User: The target is a bacterial cytoplasmic protein: MWIGCLEIELYLPGINSLKEKRVILKSIKSKLRAKYNVGVAEIGDNDKWQRAVLGIVGISNDRREINSQLDQILNWLDKEREFDILDYEVKFY

The starting binder is an antibody Fv: VH: DVQLVESGGGLVQPGGSLRLSCTVSGIDVRHRSFTWVRQAPGKGLEYIGYIFGGGRTNYADSVKGRFTISKDTSKNTVYLQMNSLRAEDTAVYYCARYRGRYQKLSLWGQGTLVTVSS VL: DIQMTQSPSTLSASVGDRVTITCQSSQNVYDNKYLSWYQQKPGKAPKLLIYWAKILQSGVPSRFSGSGSGTEFTLTISSLQPDDFATYYCAGAFDDDSITFGQGTKLEIK

The predicted pose of the binder on its target:
Amino acid sequence: MWIGCLEIELYLPGINSLKEKRVILKSIKSKLRAKYNVGVAEIGDNDKWQRAVLGIVGISNDRREINSQLDQILNWLDKEREFDILDYEVKFY
Amino acid sequence: DVQLVESGGGLVQPGGSLRLSCTVSGIDVRHRSFTWVRQAPGKGLEYIGYIFGGGRTNYADSVKGRFTISKDTSKNTVYLQMNSLRAEDTAVYYCARYRGRYQKLSLWGQGTLVTVSS
Amino acid sequence: DIQMTQSPSTLSASVGDRVTITCQSSQNVYDNKYLSWYQQKPGKAPKLLIYWAKILQSGVPSRFSGSGSGTEFTLTISSLQPDDFATYYCAGAFDDDSITFGQGTKLEIK
């Protein structure tokens, strides 16, 4: 059994409040859960409303399947217009 | 091991152009952020600009409109295109991995020297 | 225009001394804590020492420490070693996503 953890740092250039940030993040989390079999949570809190960190976890008996899914998630997020990917890290357990 | 290696520096005349390369090994440049920083001989460090994982760029006012940062994910390389070069652009140019959550430059290349002179 | 001013510009000290370098910003750094410290030796690239004002980068000796918030920050070396003679730079991050370096502090032997 493999657990894949993806930490994604996001930049949200078009917002001016923590309320706007929360709306966008709720939408992202809902869409991720709808498209992929993953757990999603906000794991960074830095008071900058234009920045967020998402934690995404998947489980499989095949590490390569998790890698492919996490790569698909990164590519899907890269196409969204409300935010940009700043960086990411992947760990397996 | 993650490694950044700059190349493409050299002597160029004022008004000329030069493209620097930052070849990355050990990590994928796709969806990751990088910064260019320069240091004129005997002087301090000067931020030039960054490229975010999603491709968004930002530039210091001193180079805006003349310099462009880009990536080629197939070559795992970050570029600095420098146009309309001036004598004051003479410096060692470093690329560095930008860790945006921490806003830190965690890993630097060795630098490549650009000399702008007649 | 954002200014980062380090003091002193040059510092002479002996092995074993405790030294303090100050960095002052004309504006608050992002979140009052987004300040980093770098060490640079001649002919080498800078090396990250401290980020978030006070968090030690992995592999950096514990004799280095950082403190401060907002506009004023301090790098302290508790007991100088021969390897610590170098130039030190602070770098602040700001709301416009820019990074500004201080002018540097050269730490010299004696």

Where do they meet?

Reply: The site centers on the target's strand from Asp84 to Val90, beside strands carrying Glu7, Glu9, Tyr11 and Arg51. VH lies along this acidic surface and reaches a helix bearing Asn75 and Asp78, while VL faces the loop around Asp45 to Lys48. Numbering is sequential along each chain. All structures and binding effects here are computed, and none is measured.

User: Call the best design so far the parent. What is the expected outcome of VL Y34T relative to it?

Reply: Binding is likely comparable, so the parent stays. Neither tyrosine nor threonine makes a steady target contact at this CDR-L1 position. Elsewhere, contacts are traded: the target's Lys48 loses bonds to VL Tyr30 and Asp97 but pairs with VL Asp31, and VH Arg97 gains a salt bridge to the target's Glu89.

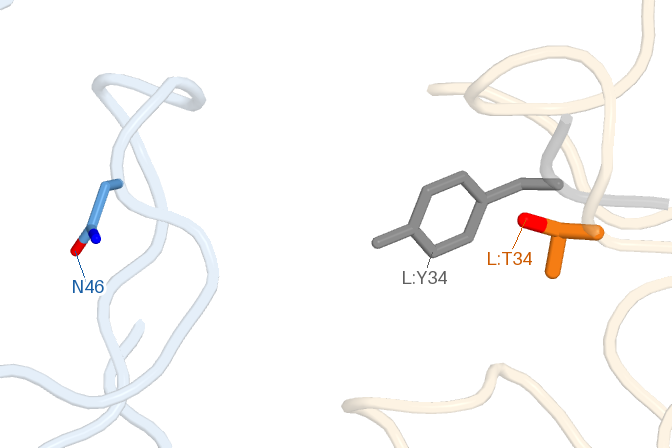
VL Y34T near Asn46, with the old side chain gray, the new one orange and target residues blue. Here and below, any dashes link polar atoms that lie close in one sampled model; the text counts only contacts that most of the models share.

User: Does the VH R30E variant lose or gain affinity?

Reply: It is predicted to lose affinity and is set aside. Arg30, in CDR-H1, only grazes the target's Asn75 and Tyr88, yet the glutamate variant has no reliable pose. A negative charge may be unwelcome near such an acidic surface, even without close contact.

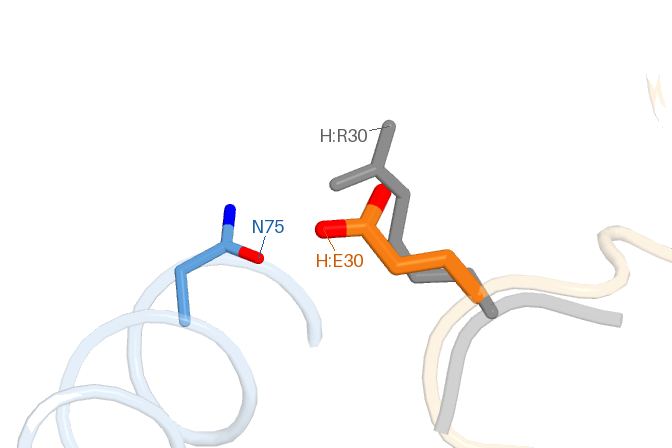
VH R30E with the target's Asn75.

User: Could VH R56K give a tighter hold?

Reply: No, the predicted hold is looser. Arg56, in CDR-H2, rests against the target's Tyr11, Pro13 and Asp84, and with lysine the complex cannot be placed with confidence. The charge is unchanged, so arginine's reach and flat guanidinium group may be what count.

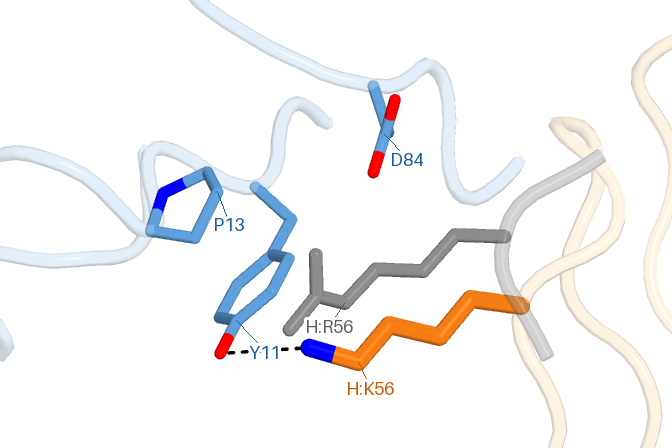
VH R56K with the target's Tyr11, Pro13 and Asp84.

User: I need a binder at least as good as the parent. Does VH S33L/G54L clear that bar?

Reply: No, it is predicted to fall far short. Ser33 in CDR-H1 hydrogen-bonds to the backbone of the target's Leu86, and Gly54 in CDR-H2 pairs backbone to backbone with Ile85. The variant has no dependable pose. Leucines might disrupt this close approach to the strand, but neither mutation can be blamed individually.

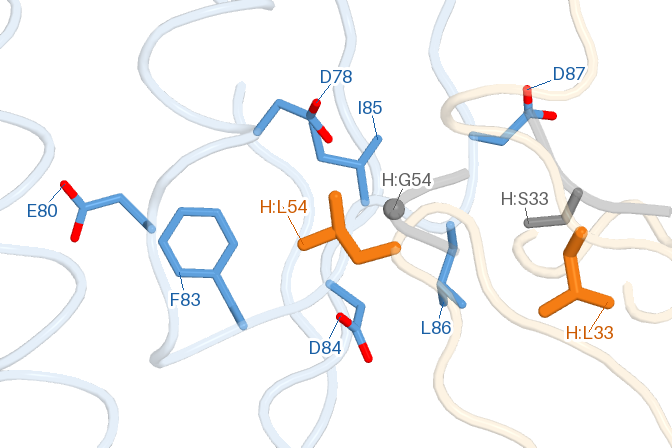
VH S33L/G54L with the target's Asp78 and Asp84 to Asp87.

User: Give a verdict on VH H31G/G100L: tighter, looser or the same?

Reply: Tighter, by prediction, and it becomes the parent. In CDR-H1, His31 packs against the target's Leu74, Asp78, Ile85 and Tyr88 and hydrogen-bonds to Asn75. Glycine gives that up for a backbone pairing with Tyr88. In CDR-H3, Gly100 has just a backbone bond to the target's Arg51, whereas leucine packs against Glu9, Leu86 and Asp87 and bonds to Asp87 through its backbone.

VH Arg32 also gains a salt bridge to the target's Glu89, while VH Arg99 loses its own. The binder seems to settle differently along the strand, though the credit cannot be divided between the mutations.

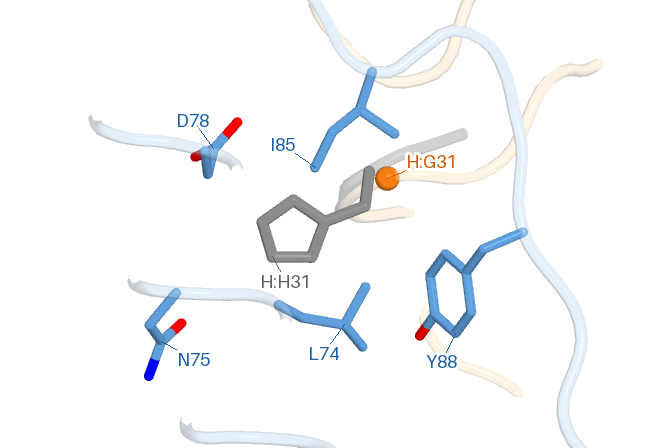
VH H31G with the target's Leu74, Asn75, Asp78, Ile85 and Tyr88.

User: How is VH G31T/G53A expected to compare with this parent?

Reply: Binding is likely much impaired, and no trustworthy pose emerges. Both glycines pair with the target's backbone, Gly31 at Tyr88 and Gly53, in CDR-H2, at Leu86. Adding side chains could hinder that pairing, but this variant does not show which position objects.

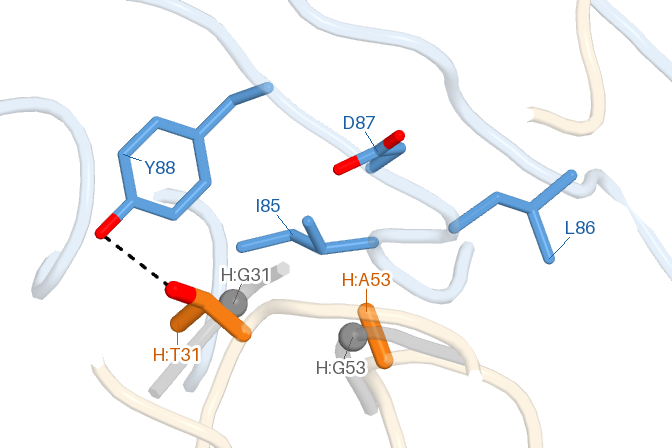
VH G31T/G53A with the target's Ile85 to Tyr88.

User: Is affinity gained or lost with VH R97I?

Reply: A large loss is predicted. Arg97, in CDR-H3, forms salt bridges with the target's Asp87 and Glu89 and hydrogen-bonds to the Tyr88 backbone. Isoleucine's side chain can do none of this, which probably explains why the variant finds no settled pose.

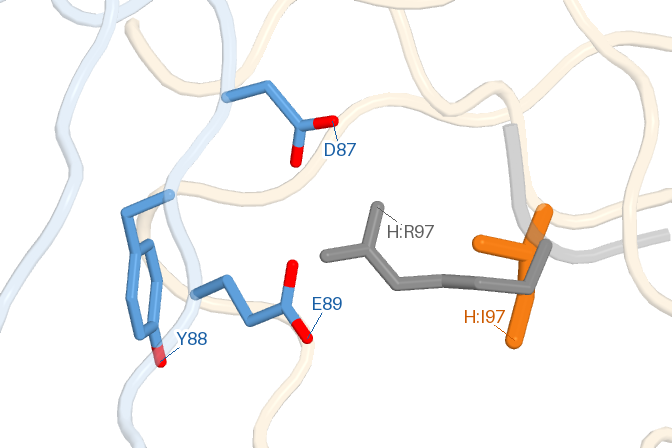
VH R97I with the target's Asp87, Tyr88 and Glu89.

User: Could VH G53A alone tighten the hold?

Reply: No, the modelled hold is far looser, with no reliable pose. Where Gly53 meets the backbone of the target's Leu86, even a methyl group appears too much, either through crowding or because the loop needs glycine's backbone angles. This mutation could account for the G31T/G53A result, leaving threonine's own effect unknown.

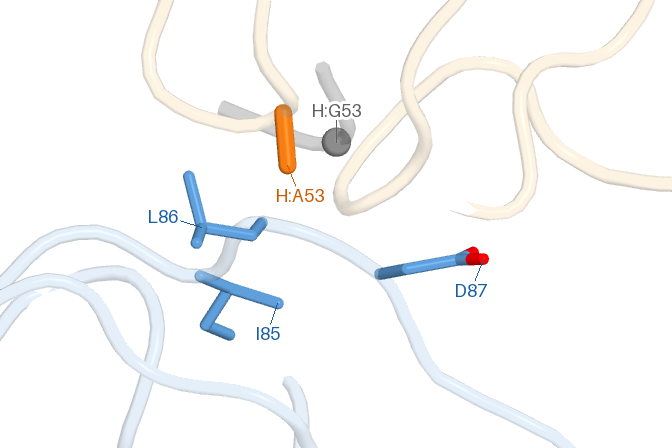
VH G53A with the target's Ile85, Leu86 and Asp87.

User: Does VH R97N at least match the parent?

Reply: No, it is expected to fall well below it, and its pose is uncertain. Asparagine can donate hydrogen bonds, but it is short and neutral. Together with the isoleucine result, this suggests that the target's Asp87 and Glu89 call for a long, positive side chain.

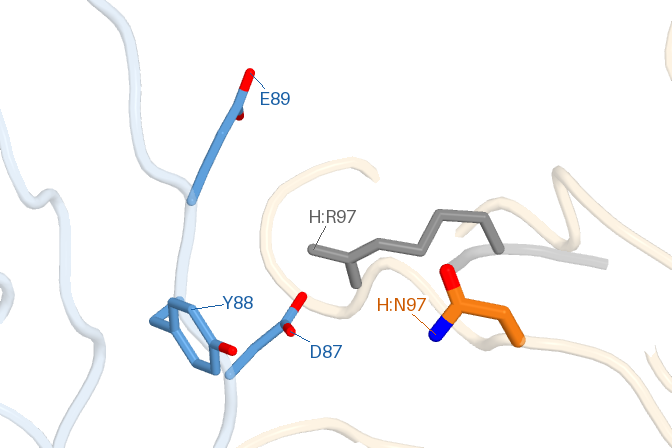
VH R97N with the target's Asp87, Tyr88 and Glu89.

User: What is the verdict on VL D31N?

Reply: Predicted binding is tighter, and the mutation joins the parent. Asp31, in CDR-L1, sits close to the like charge of the target's Asp47. Asparagine keeps roughly the same shape without the charge, and hydrogen-bonds to both the side chain and backbone of the target's Asp45. Neighboring VL Tyr30 gains a bond to Asn46. The improvement plausibly comes from exchanging repulsion for hydrogen bonding.

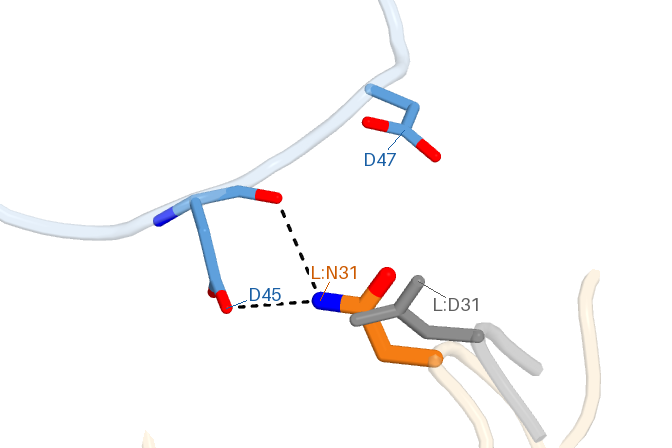
VL D31N with the target's Asp45 and Asp47.

User: What outcome is expected for VH R32N?

Reply: Binding is likely far weaker than the parent's. Arg32, in CDR-H1, lies against the target's Tyr88, hydrogen-bonds to it and forms a salt bridge with Glu89. The asparagine variant has no convincing pose, presumably because it lacks the length and charge to serve both residues.

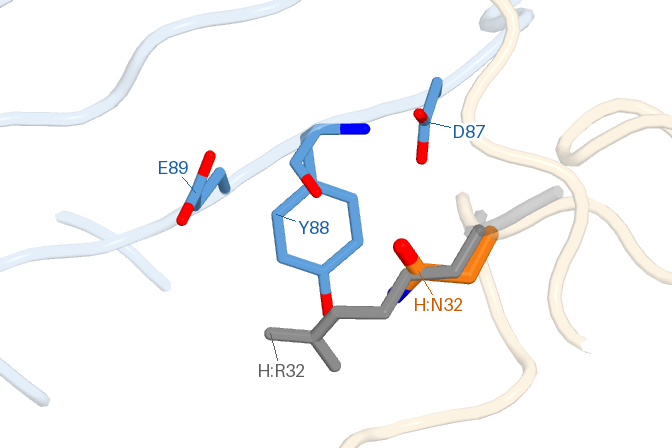
VH R32N with the target's Asp87, Tyr88 and Glu89.

User: Does VH G31P gain or lose affinity?

Reply: It loses a great deal in the prediction. Proline keeps glycine's backbone bond to the target's Tyr88 and even adds packing against Leu74 and Tyr88. However, VH Arg32 loses a hydrogen bond to Tyr88, VH Arg99 its salt bridge to Glu7, and VH Arg101 its packing against Val53. The rigid ring may shift the binder enough to cost more elsewhere than it adds locally.

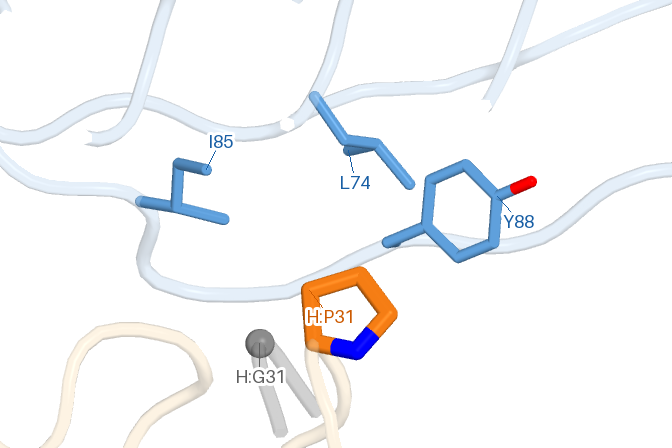
VH G31P with the target's Leu74, Ile85 and Tyr88.

User: Might VH R32L hold the target more tightly?

Reply: No, the computed hold is much looser. Leucine still packs against the target's Tyr88, but arginine's hydrogen bond and its salt bridge to Glu89 are gone. Although VH Arg99 picks up Glu89, the neighbors VH Arg30, Gly31 and Ser33 lose bonds to Asp78, Tyr88 and Asp87, respectively. Arginine's polar contacts seem to steady the whole of CDR-H1.

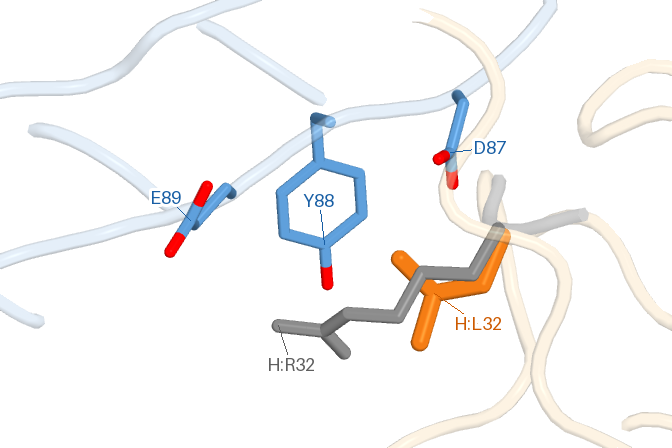
VH R32L with the target's Asp87, Tyr88 and Glu89.

User: Is VH G53D/Y102F at least as good as the parent?

Reply: No, it is predicted to be far worse and has no dependable pose. Aspartate puts bulk and negative charge where Gly53 pairs with the target's Leu86. Phenylalanine removes the hydroxyl with which Tyr102, in CDR-H3, can bond to the target's Glu7. Given the alanine result, position 53 is the likelier cause, but Y102F is not isolated.

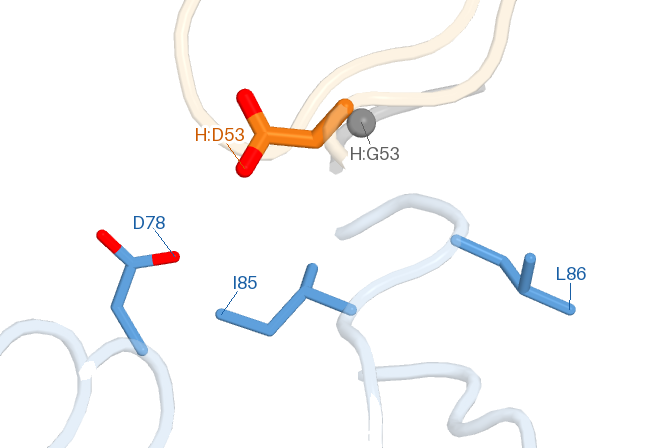
VH G53D, laid onto the parent's pose, with the target's Asp78, Ile85 and Leu86.

User: Tighter, looser or the same for VH F52L/L100I?

Reply: Looser, according to the model, so the parent stays. Phe52, in CDR-H2, packs against the target's Leu86, which leucine only brushes. Isoleucine at 100 still meets Leu86 and Asp87 but loses the Glu9 packing and the backbone bond to Asp87. Other contacts are exchanged in both chains. Shape appears to matter as well as hydrophobicity, though either mutation could be responsible.

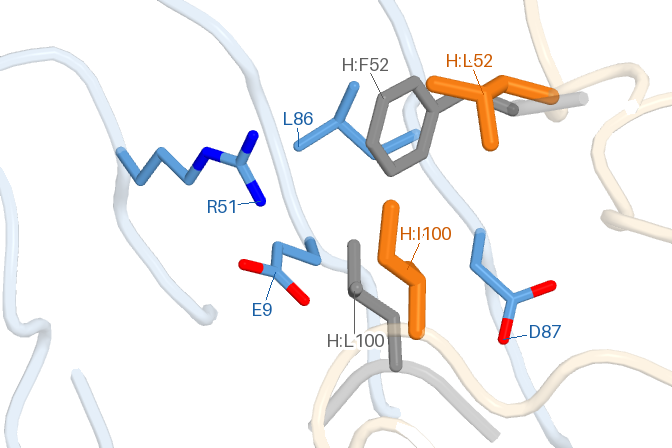
VH F52L/L100I with the target's Glu9, Arg51, Leu86 and Asp87.

User: What is the expected outcome of VH G54N?

Reply: Binding is likely much improved, and this becomes the parent. Asparagine preserves glycine's backbone pairing with the target's Ile85, adds a hydrogen bond to Asp84, and packs against Asp84 and Leu86. Elsewhere, VH Tyr102 gains packing against Glu7 and VH Arg30 loses a bond to Asn75. Unlike position 53, this position evidently has room for a side chain, and a small amide suits the neighboring carboxylate.

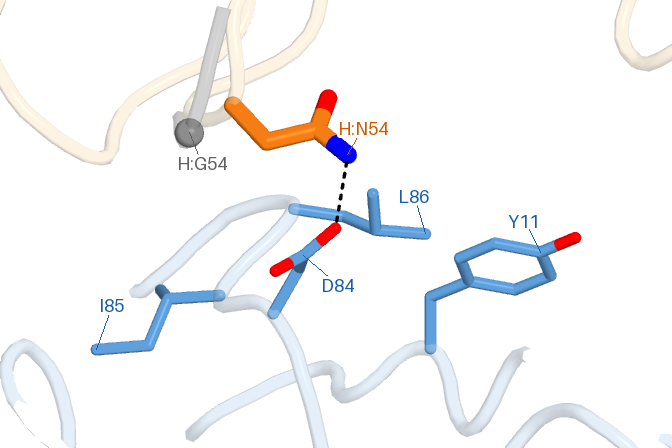
VH G54N with the target's Tyr11, Asp84, Ile85 and Leu86.

User: Which design is best overall, and what does this target want?

Reply: The best carries VH H31G/G54N/G100L and VL D31N. It is predicted to bind far better than the starting design, with a confidently modelled interface.

Its sequence is: VH: DVQLVESGGGLVQPGGSLRLSCTVSGIDVRGRSFTWVRQAPGKGLEYIGYIFGNGRTNYADSVKGRFTISKDTSKNTVYLQMNSLRAEDTAVYYCARYRLRYQKLSLWGQGTLVTVSS VL: DIQMTQSPSTLSASVGDRVTITCQSSQNVYNNKYLSWYQQKPGKAPKLLIYWAKILQSGVPSRFSGSGSGTEFTLTISSLQPDDFATYYCAGAFDDDSITFGQGTKLEIK

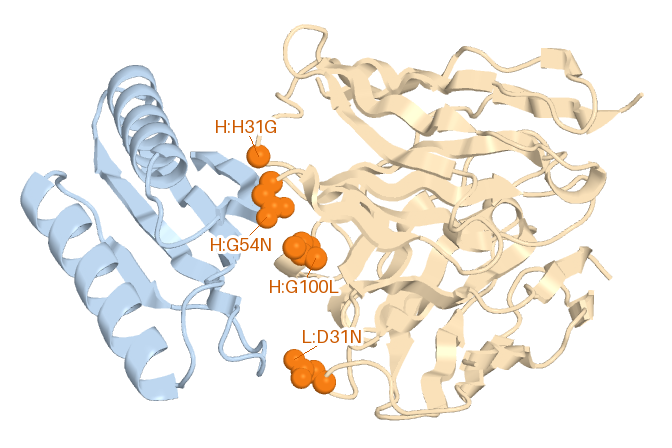
The final complex, with the target pale blue, the binder pale orange and side chains that differ from the start as orange spheres.

The predictions favor close backbone pairing with the target's strand from Asp84 to Glu89, with glycine at VH 53 and a hydrogen-bonding asparagine at VH 54. They favor arginines at VH 32 and 97 for the target's Asp87, Tyr88 and Glu89, and retaining those at VH 30 and 56. VH Phe52 and Leu100 cover the target's Leu86, although the benefit of Leu100 is seen only together with VH Gly31. In the final model, VH Arg99, Arg101 and Tyr102 gather around the target's Glu7, while VL Asp97 pairs with Lys48 and Arg51. Facing the target's acidic loop, VL 31 does better as a neutral amide.

The predictions argue against alanine or anything larger at VH 53, proline at VH 31, neutral replacements for VH Arg32 or Arg97, and negative charge at VH 30 or VL 31.